# Editing an antibody Fv against an Ancylomarina protein

The target was a dinitrogenase iron-molybdenum cofactor biosynthesis domain-containing protein from Ancylomarina, possibly just one domain of it.

Target sequence: MIAAIPVMSDTNEAQLSSKFARSPYFVLVDKSKKVYRFVKNPFANDEKGVGPKILTLLCQDNGVDAFIAFELGLKLQQLAKAKGLQFIILNENKKQLSDILKLMGID

Starting Fv, numbered sequentially along each chain: VH: EVQLQESGAELVRPGTSVKMSCKAAGYDLSLYYNGWVKQRPGHGLEWIGDIVLGLGVINYNEKFKGKATLTADTSSSTAYMQLSSLTSEDSALYYCARLGFFFGEPDSYWGQGTLVTVSA VL: DIVMTQSPASLSASVGETVTITCRASENYNLKVTWYQQKQGKSPQLLVYNTKNLAEGVPSRFSGSGSGTQFSLKINSLQPEDFGSYYCQHFFNTLRTFGTGTKLEIK

Every structure, and every verdict on whether an edit helped binding, was computed rather than measured.

## Round 1: heavy leucine 55 to asparagine, isoleucine 58 to leucine and phenylalanine 103 to tyrosine

In CDR-H2, Leu55 rested against target Leu90 and Leu103, while Ile58 grazed target Asn91. Phe103, in CDR-H3, lay against target Gln86 and made a backbone hydrogen bond to it.

Predicted binding was far weaker than for the starting template, and no reliable pose emerged. Placing a polar amide against two leucines may have contributed.

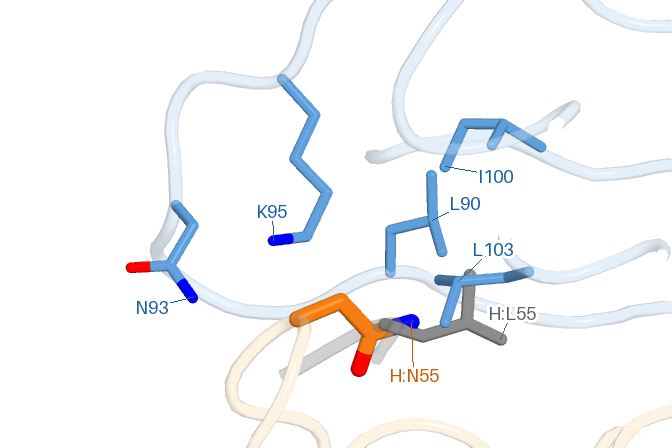
Heavy leucine 55 to asparagine near target Leu90 and Leu103, with the old side chain gray, the new one orange and target residues blue. Dashes in these pictures mark polar contacts in a single prediction; only those that persist from model to model count as bonds in the text.

## Round 2: heavy leucine 31 to tyrosine, glycine 56 to valine and phenylalanine 102 to tyrosine

Leu31 of CDR-H1 contacted target Leu103, and Gly56 skimmed target Asn91, Glu92 and Lys95. Phe102 sat in a largely nonpolar pocket of target Met1, Ala3, Lys31, Ala66, Ile68, Ile88 and Met104.

The variant scored far below the template and could not be placed confidently. All three edits added bulk, and the pocket may have offered no partner for a hydroxyl.

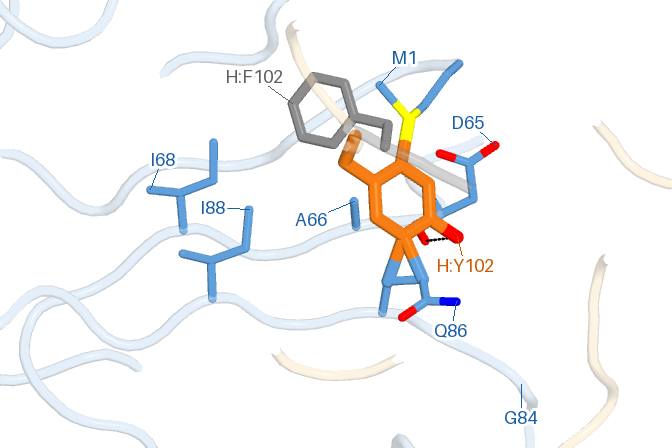
Heavy phenylalanine 102 to tyrosine near target Met1, Ala66 and Ile68.

## Round 3: heavy glutamate 105 to glutamine and light asparagine 93 to phenylalanine

Heavy Glu105 formed a salt bridge with target Lys31. Light Asn93, in CDR-L3, leaned on target Phe87.

Predicted affinity decreased sharply, leaving the pose uncertain. Glutamine cannot keep a salt bridge, and the new ring might have crowded target Phe87.

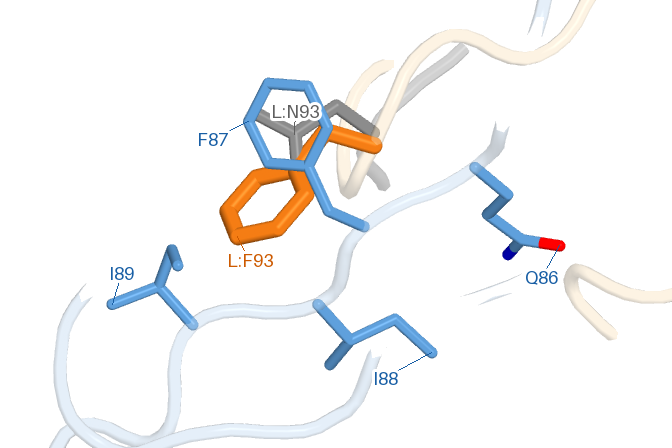
Light asparagine 93 to phenylalanine, overlaid on the template's pose, near target Gln86 and Phe87.

## Round 4: heavy leucine 31 to alanine and leucine 53 to alanine

Leu31 lay against target Leu103, and Leu53 only brushed target Lys95.

The pair was predicted to stabilize the complex, and this variant became the template. Ala31 just reached target Leu103, and Ala53 had no lasting contact. Heavy Phe103 gained target Met1, while heavy Phe102 lost target Ile88. Trimming these peripheral side chains may have let the loops settle differently.

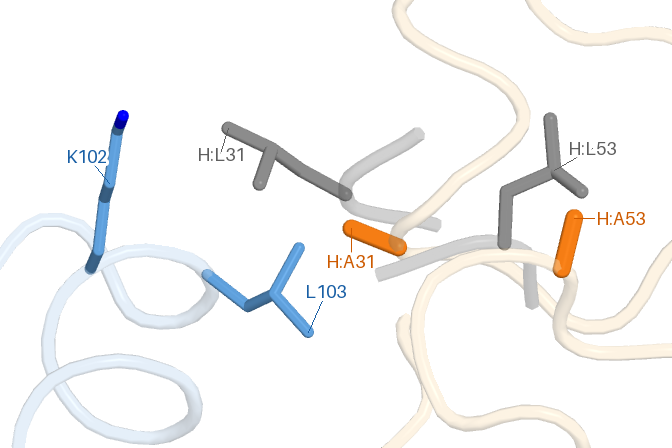
Heavy leucines 31 and 53 to alanine, with target Lys102 and Leu103.

## Round 5: heavy phenylalanine 103 to glutamine and glycine 104 to valine; light tyrosine 29 to glycine

In the new template, heavy Phe103 filled the pocket around target Met1, Ala3 and Ala66. Heavy Gly104 grazed target Met1, and light Tyr29 grazed target Lys81 and Gly84.

The edits were predicted to impair binding. Heavy Val104 met target Met1, while heavy Gln103 and light Gly29 made backbone hydrogen bonds to target Gln86 and Gly84, respectively. These probably could not repay the lost aromatic packing.

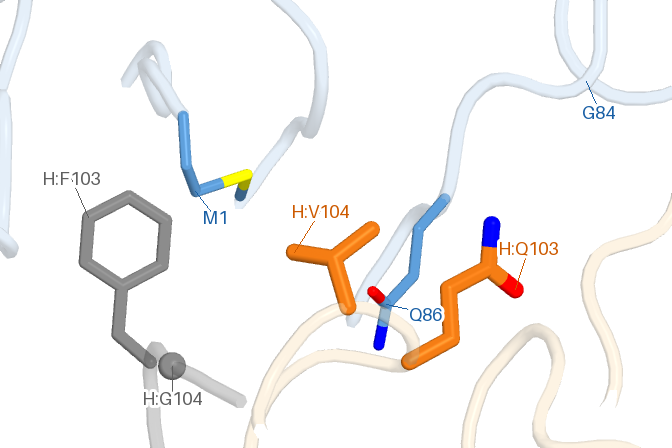
Heavy phenylalanine 103 to glutamine and glycine 104 to valine near target Met1 and Gln86, with the old binder overlaid on the new pose.

## Round 6: heavy leucine 55 to phenylalanine and light phenylalanine 92 to isoleucine

Heavy Leu55 contacted target Leu90 and Leu103. Light Phe92 covered target Lys81, Gly84 and Leu85.

This variant scored below the template. Heavy Phe55 additionally reached target Ile100, but light Ile92 lost target Leu85 and heavy Phe102 lost target Met104. Extra contact at one site apparently did not offset the changes elsewhere.

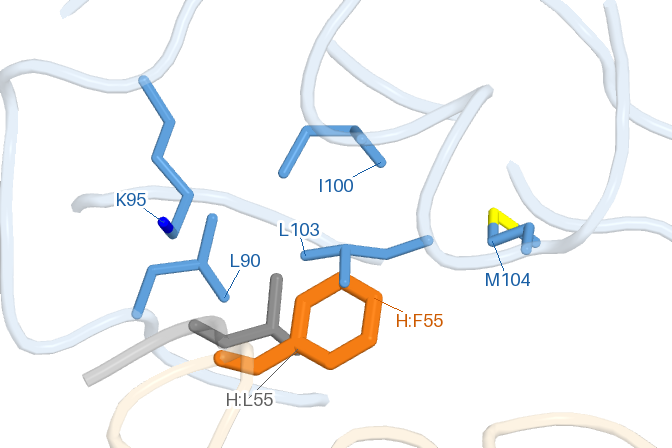
Heavy leucine 55 to phenylalanine near target Leu90, Ile100 and Leu103.

## Round 7: heavy glycine 54 to alanine, phenylalanine 102 to isoleucine and phenylalanine 103 to alanine

Gly54 made a backbone hydrogen bond to target Lys95. Phe102 lay on target Leu103 and Met104, while Phe103 occupied the pocket.

The edits were predicted to destabilize the complex severely, and no dependable pose was found. Removing both rings likely stripped away much of the hydrophobic anchor.

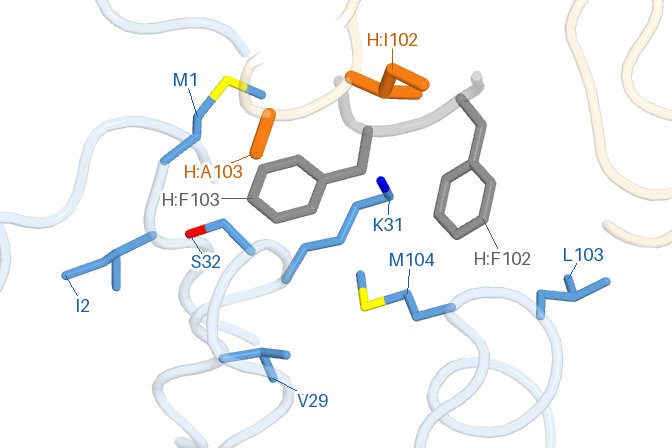
Heavy phenylalanines 102 to isoleucine and 103 to alanine, overlaid on the template's pose, near target Met1, Lys31 and Met104.

## Round 8: light threonine 94 to glutamine and leucine 95 to proline

Thr94 brushed target Phe87, and Leu95 had no consistent contact.

Predicted affinity increased, and both edits entered the template. Neither new residue held on to the target, but light Phe92 and heavy Gly104 gained backbone hydrogen bonds to target Gln86. Proline is common here in kappa chains and may have organized CDR-L3, although it was not tested alone.

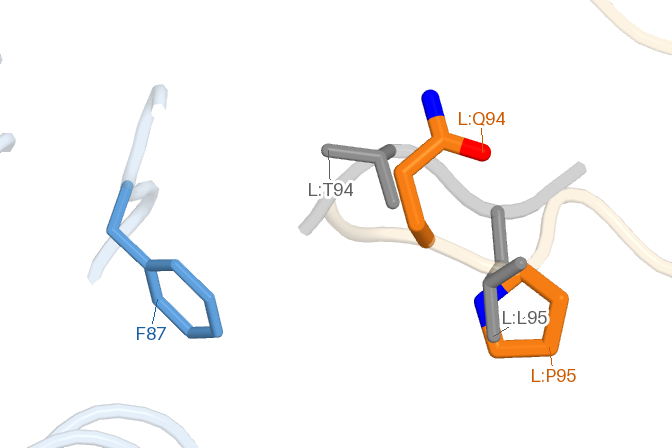
Light threonine 94 to glutamine and leucine 95 to proline, with target Phe87.

## Round 9: heavy tyrosine 33 to phenylalanine and phenylalanine 101 to methionine

Tyr33 grazed target Ile88. Phe101 rested on target Lys31 and Met104.

Predicted binding was essentially unchanged, so the template stayed. Phe33 made no steady contact, while Met101 kept both partners, suggesting that a flexible hydrophobic chain could replace this ring.

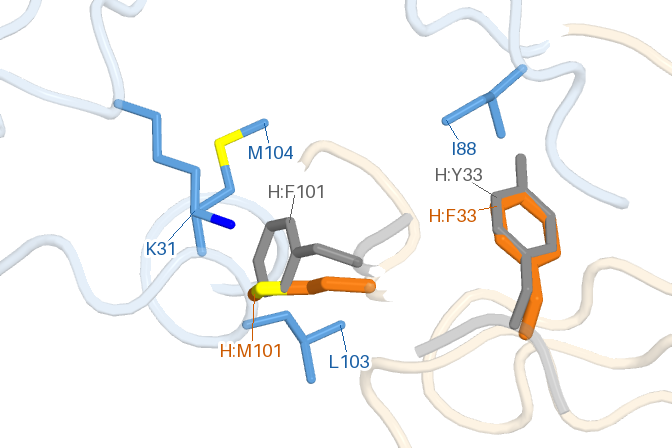
Heavy phenylalanine 101 to methionine and tyrosine 33 to phenylalanine, with target Lys31, Ile88 and Met104.

## Round 10: heavy serine 30 to glutamate, valine 52 to leucine and phenylalanine 101 to methionine

Ser30 skimmed target Leu103, Val52 had no regular partner, and Phe101 lay on target Lys31 and Met104.

The variant scored above the template and replaced it. Glu30 and Leu52 remained marginal, while Met101 contacted target Met104 and made a backbone hydrogen bond to target Gln86. Heavy Phe102 shifted into the pocket, gaining target Met1, Ala3 and Lys31. That reseating may explain the gain, but no single edit could be credited.

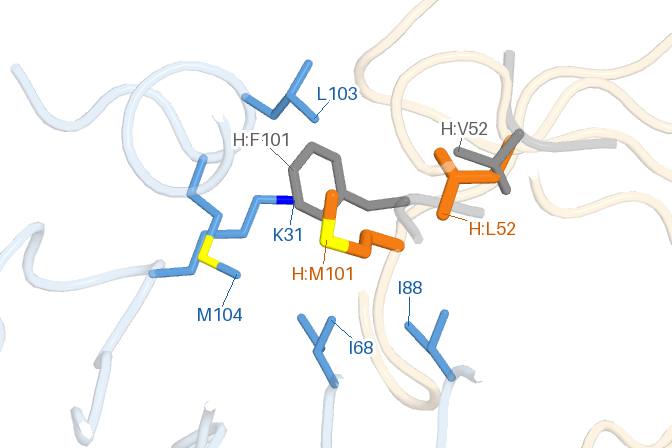
Heavy phenylalanine 101 to methionine and valine 52 to leucine, with target Ile68, Ile88 and Met104.

## Round 11: heavy glycine 54 to arginine and phenylalanine 102 to histidine

Gly54 lay just within reach of target Lys95 and Leu103. Phe102 filled the pocket, touching target Met1, Ala3, Lys31, Ala66, Ile68 and Met104.

Predicted binding was much weaker, with no trustworthy pose. Histidine was probably too polar for the pocket, and arginine brought positive charge toward a lysine.

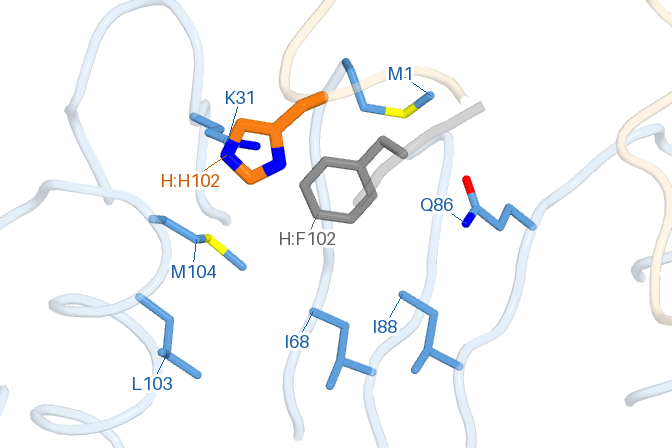
Heavy phenylalanine 102 to histidine, overlaid on the template's pose, near target Met1, Ile68 and Met104.

## Round 12: heavy valine 57 to alanine and methionine 101 to phenylalanine; light asparagine 93 to serine

Heavy Val57 brushed target Ile88 and Ile89, and heavy Met101 contacted target Gln86 and Met104. Light Asn93 hydrogen-bonded to the backbone of target Leu85 and Phe87.

The variant scored about level with the template, which was kept. Heavy Ala57 retained the faint contacts, and light Ser93 lost the hydrogen bonds. Heavy Phe101 spread over target Lys31, Ile68 and Met104, perhaps compensating.

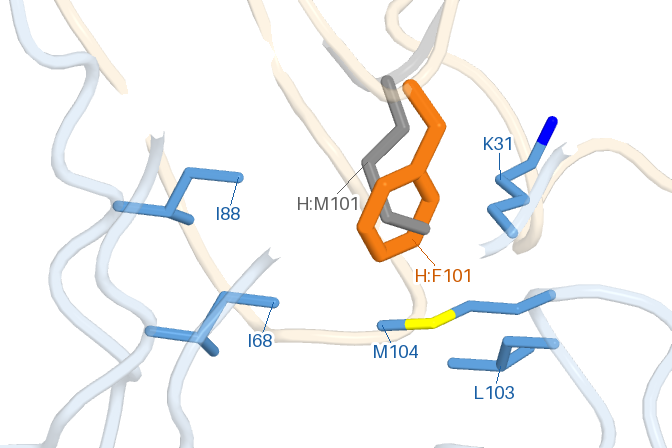
Heavy methionine 101 to phenylalanine near target Lys31, Ile68 and Met104.

## Round 13: heavy leucine 55 to proline and phenylalanine 102 to tyrosine

Leu55 nestled against target Leu90 and Leu103 and shared a backbone hydrogen bond with target Asn91. Phe102 occupied the pocket.

A steep decrease in predicted affinity followed, and the pose was unresolved. Proline may have distorted CDR-H2, while tyrosine again presented a hydroxyl to nonpolar surroundings.

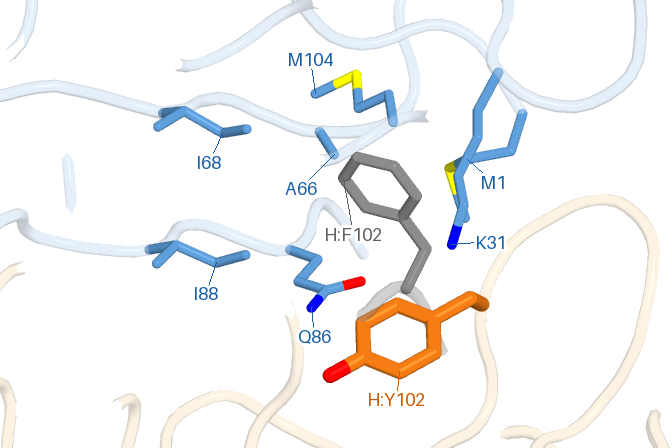
Heavy phenylalanine 102 to tyrosine, overlaid on the template's pose, near target Ala66, Ile68 and Ile88.

## Round 14: heavy glutamate 30 to valine and leucine 55 to proline

Glu30 grazed target Leu103, and Leu55 contacted target Leu90, Asn91 and Leu103.

The pair was predicted to impair binding greatly. Val30 settled against target Leu103, and Pro55 kept both leucine contacts, but the hydrogen bond to target Asn91 vanished. Proline's constrained backbone, which lacks an amide hydrogen, was a plausible cause.

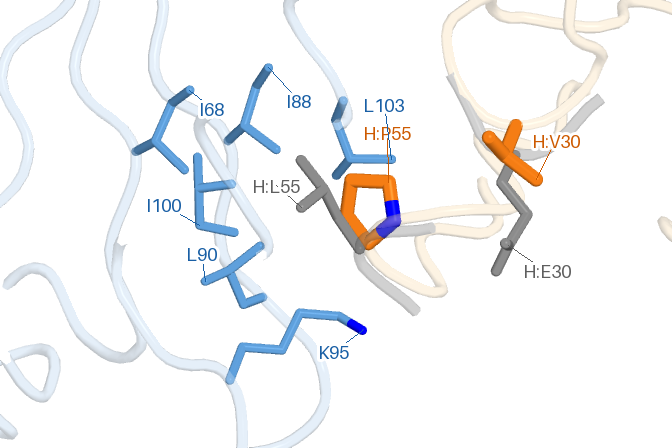
Heavy leucine 55 to proline and glutamate 30 to valine near target Leu90 and Leu103.

## Round 15: heavy glycine 54 to arginine and light phenylalanine 92 to methionine

Heavy Gly54 skimmed target Lys95 and Leu103. Light Phe92 lay on target Lys81 and Gly84.

The variant scored far below the template. Heavy Arg54 touched target Leu103 and made a backbone hydrogen bond to target Lys95, but approached target Lys102. Light Met92 traded target Lys81 for Leu85. Charge repulsion or the loss of glycine's backbone freedom may have outweighed the added contacts.

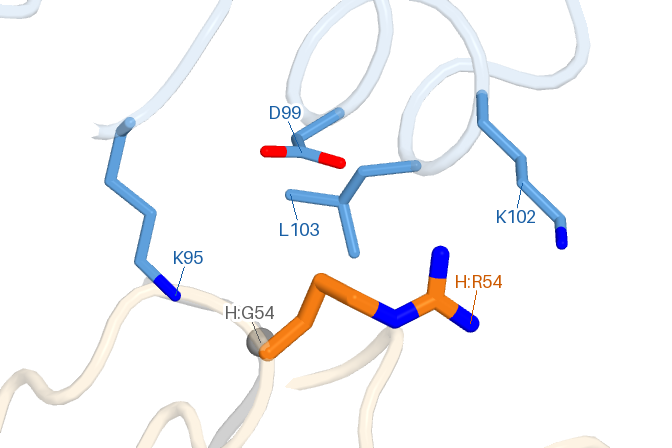
Heavy glycine 54 to arginine near target Lys95, Lys102 and Leu103.

## Round 16: heavy glycine 54 to threonine and phenylalanine 102 to tyrosine; light phenylalanine 92 to leucine

Heavy Gly54 bordered target Lys95, heavy Phe102 filled the pocket, and light Phe92 covered target Lys81 and Gly84.

Predicted binding weakened drastically, without a credible pose. Threonine carries no charge, so any harm at heavy 54 more likely came from bulk or backbone strain, though the other edits could account for the result.

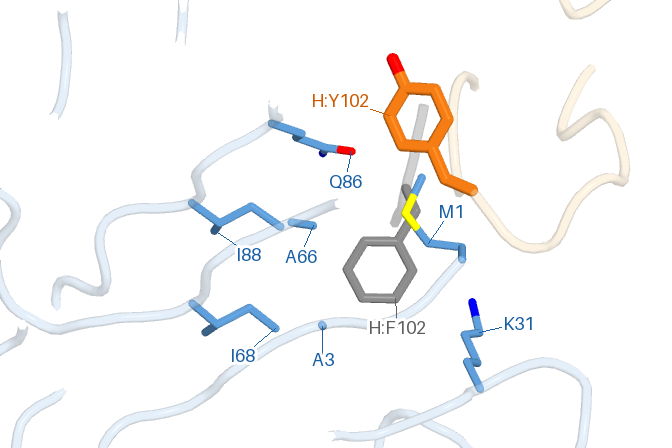
Heavy phenylalanine 102 to tyrosine, overlaid on the template's pose, near target Ala3, Ala66 and Ile68.

## Round 17: heavy phenylalanine 102 to tyrosine and light phenylalanine 92 to lysine

Heavy Phe102 sat in the pocket, and light Phe92 rested on target Lys81 and Gly84.

These edits were predicted to destabilize the complex strongly. Heavy Tyr102 hydrogen-bonded to target Lys31 and Leu103 but lost target Met1, Ala3, Ala66 and Ile68, suggesting that the pocket excluded its hydroxyl. Light Lys92 moved to target Gln86, which lost its hydrogen bonds with heavy Met101 and Phe103.

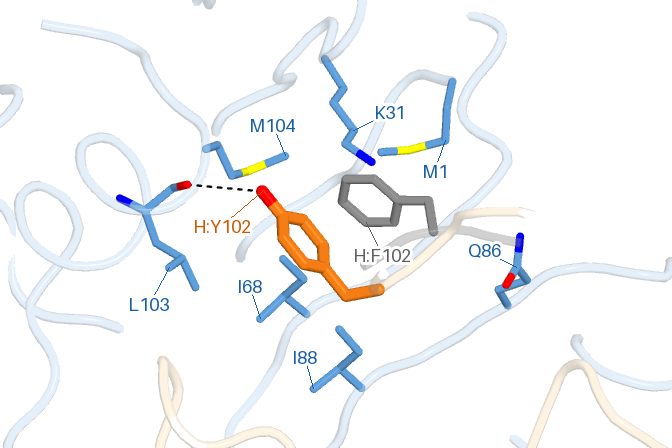
Heavy phenylalanine 102 to tyrosine near target Lys31, Leu103 and Met104.

## Round 18: heavy glycine 54 to isoleucine and leucine 55 to isoleucine; light tyrosine 29 to asparagine

Heavy Gly54 and Leu55 faced target Leu90, Asn91, Lys95 and Leu103. Light Tyr29 leaned on target Lys81.

Predicted affinity decreased greatly, and the pose remained in doubt. Adjacent beta-branched residues may have strained CDR-H2, and asparagine offered less packing surface than tyrosine.

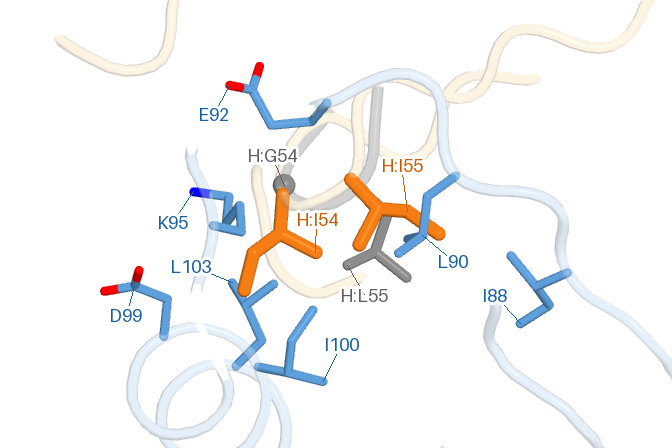
Heavy leucine 55 and glycine 54 to isoleucine, overlaid on the template's pose, near target Leu90, Lys95 and Leu103.

## The final design

The round 10 template was best overall, scoring far above the start with a confidently predicted interface. It carried heavy Glu30, Ala31, Leu52, Ala53 and Met101, plus light Gln94 and Pro95.

Final sequence: VH: EVQLQESGAELVRPGTSVKMSCKAAGYDLEAYYNGWVKQRPGHGLEWIGDILAGLGVINYNEKFKGKATLTADTSSSTAYMQLSSLTSEDSALYYCARLGMFFGEPDSYWGQGTLVTVSA VL: DIVMTQSPASLSASVGETVTITCRASENYNLKVTWYQQKQGKSPQLLVYNTKNLAEGVPSRFSGSGSGTQFSLKINSLQPEDFGSYYCQHFFNQPRTFGTGTKLEIK

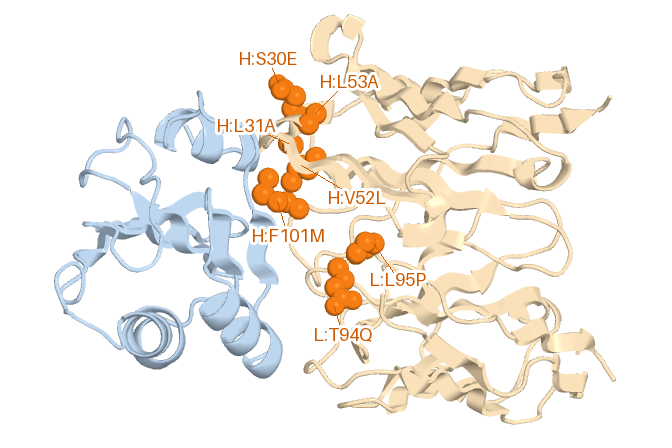
The final complex, with the target pale blue, the binder pale orange and side chains that differ from the start as orange spheres.

## What this target wants

The predictions favored phenylalanine at heavy 102, in the pocket around target Met1, Ala3, Ala66, Ile68 and Met104. Beside it, they favored methionine or phenylalanine at heavy 101 and phenylalanine at heavy 103, with backbone hydrogen bonds to target Gln86. Heavy Glu105 supplied a salt bridge to target Lys31.

CDR-H2 fared best with glycine at 54 and leucine at 55, the latter against target Leu90 and Leu103. Light Tyr29 and Phe92 provided aromatic cover for target Lys81, while light Asn30 and Asn93 hydrogen-bonded to the target backbone.

The models argued against polar rings at heavy 102, any side chain at heavy 54, proline at heavy 55 and replacing light Phe92, though these edits always came with others. Predicted gains came mostly with changes at the interface's edge, including alanines at heavy 31 and 53 and proline at light 95, which may have helped the existing anchors settle.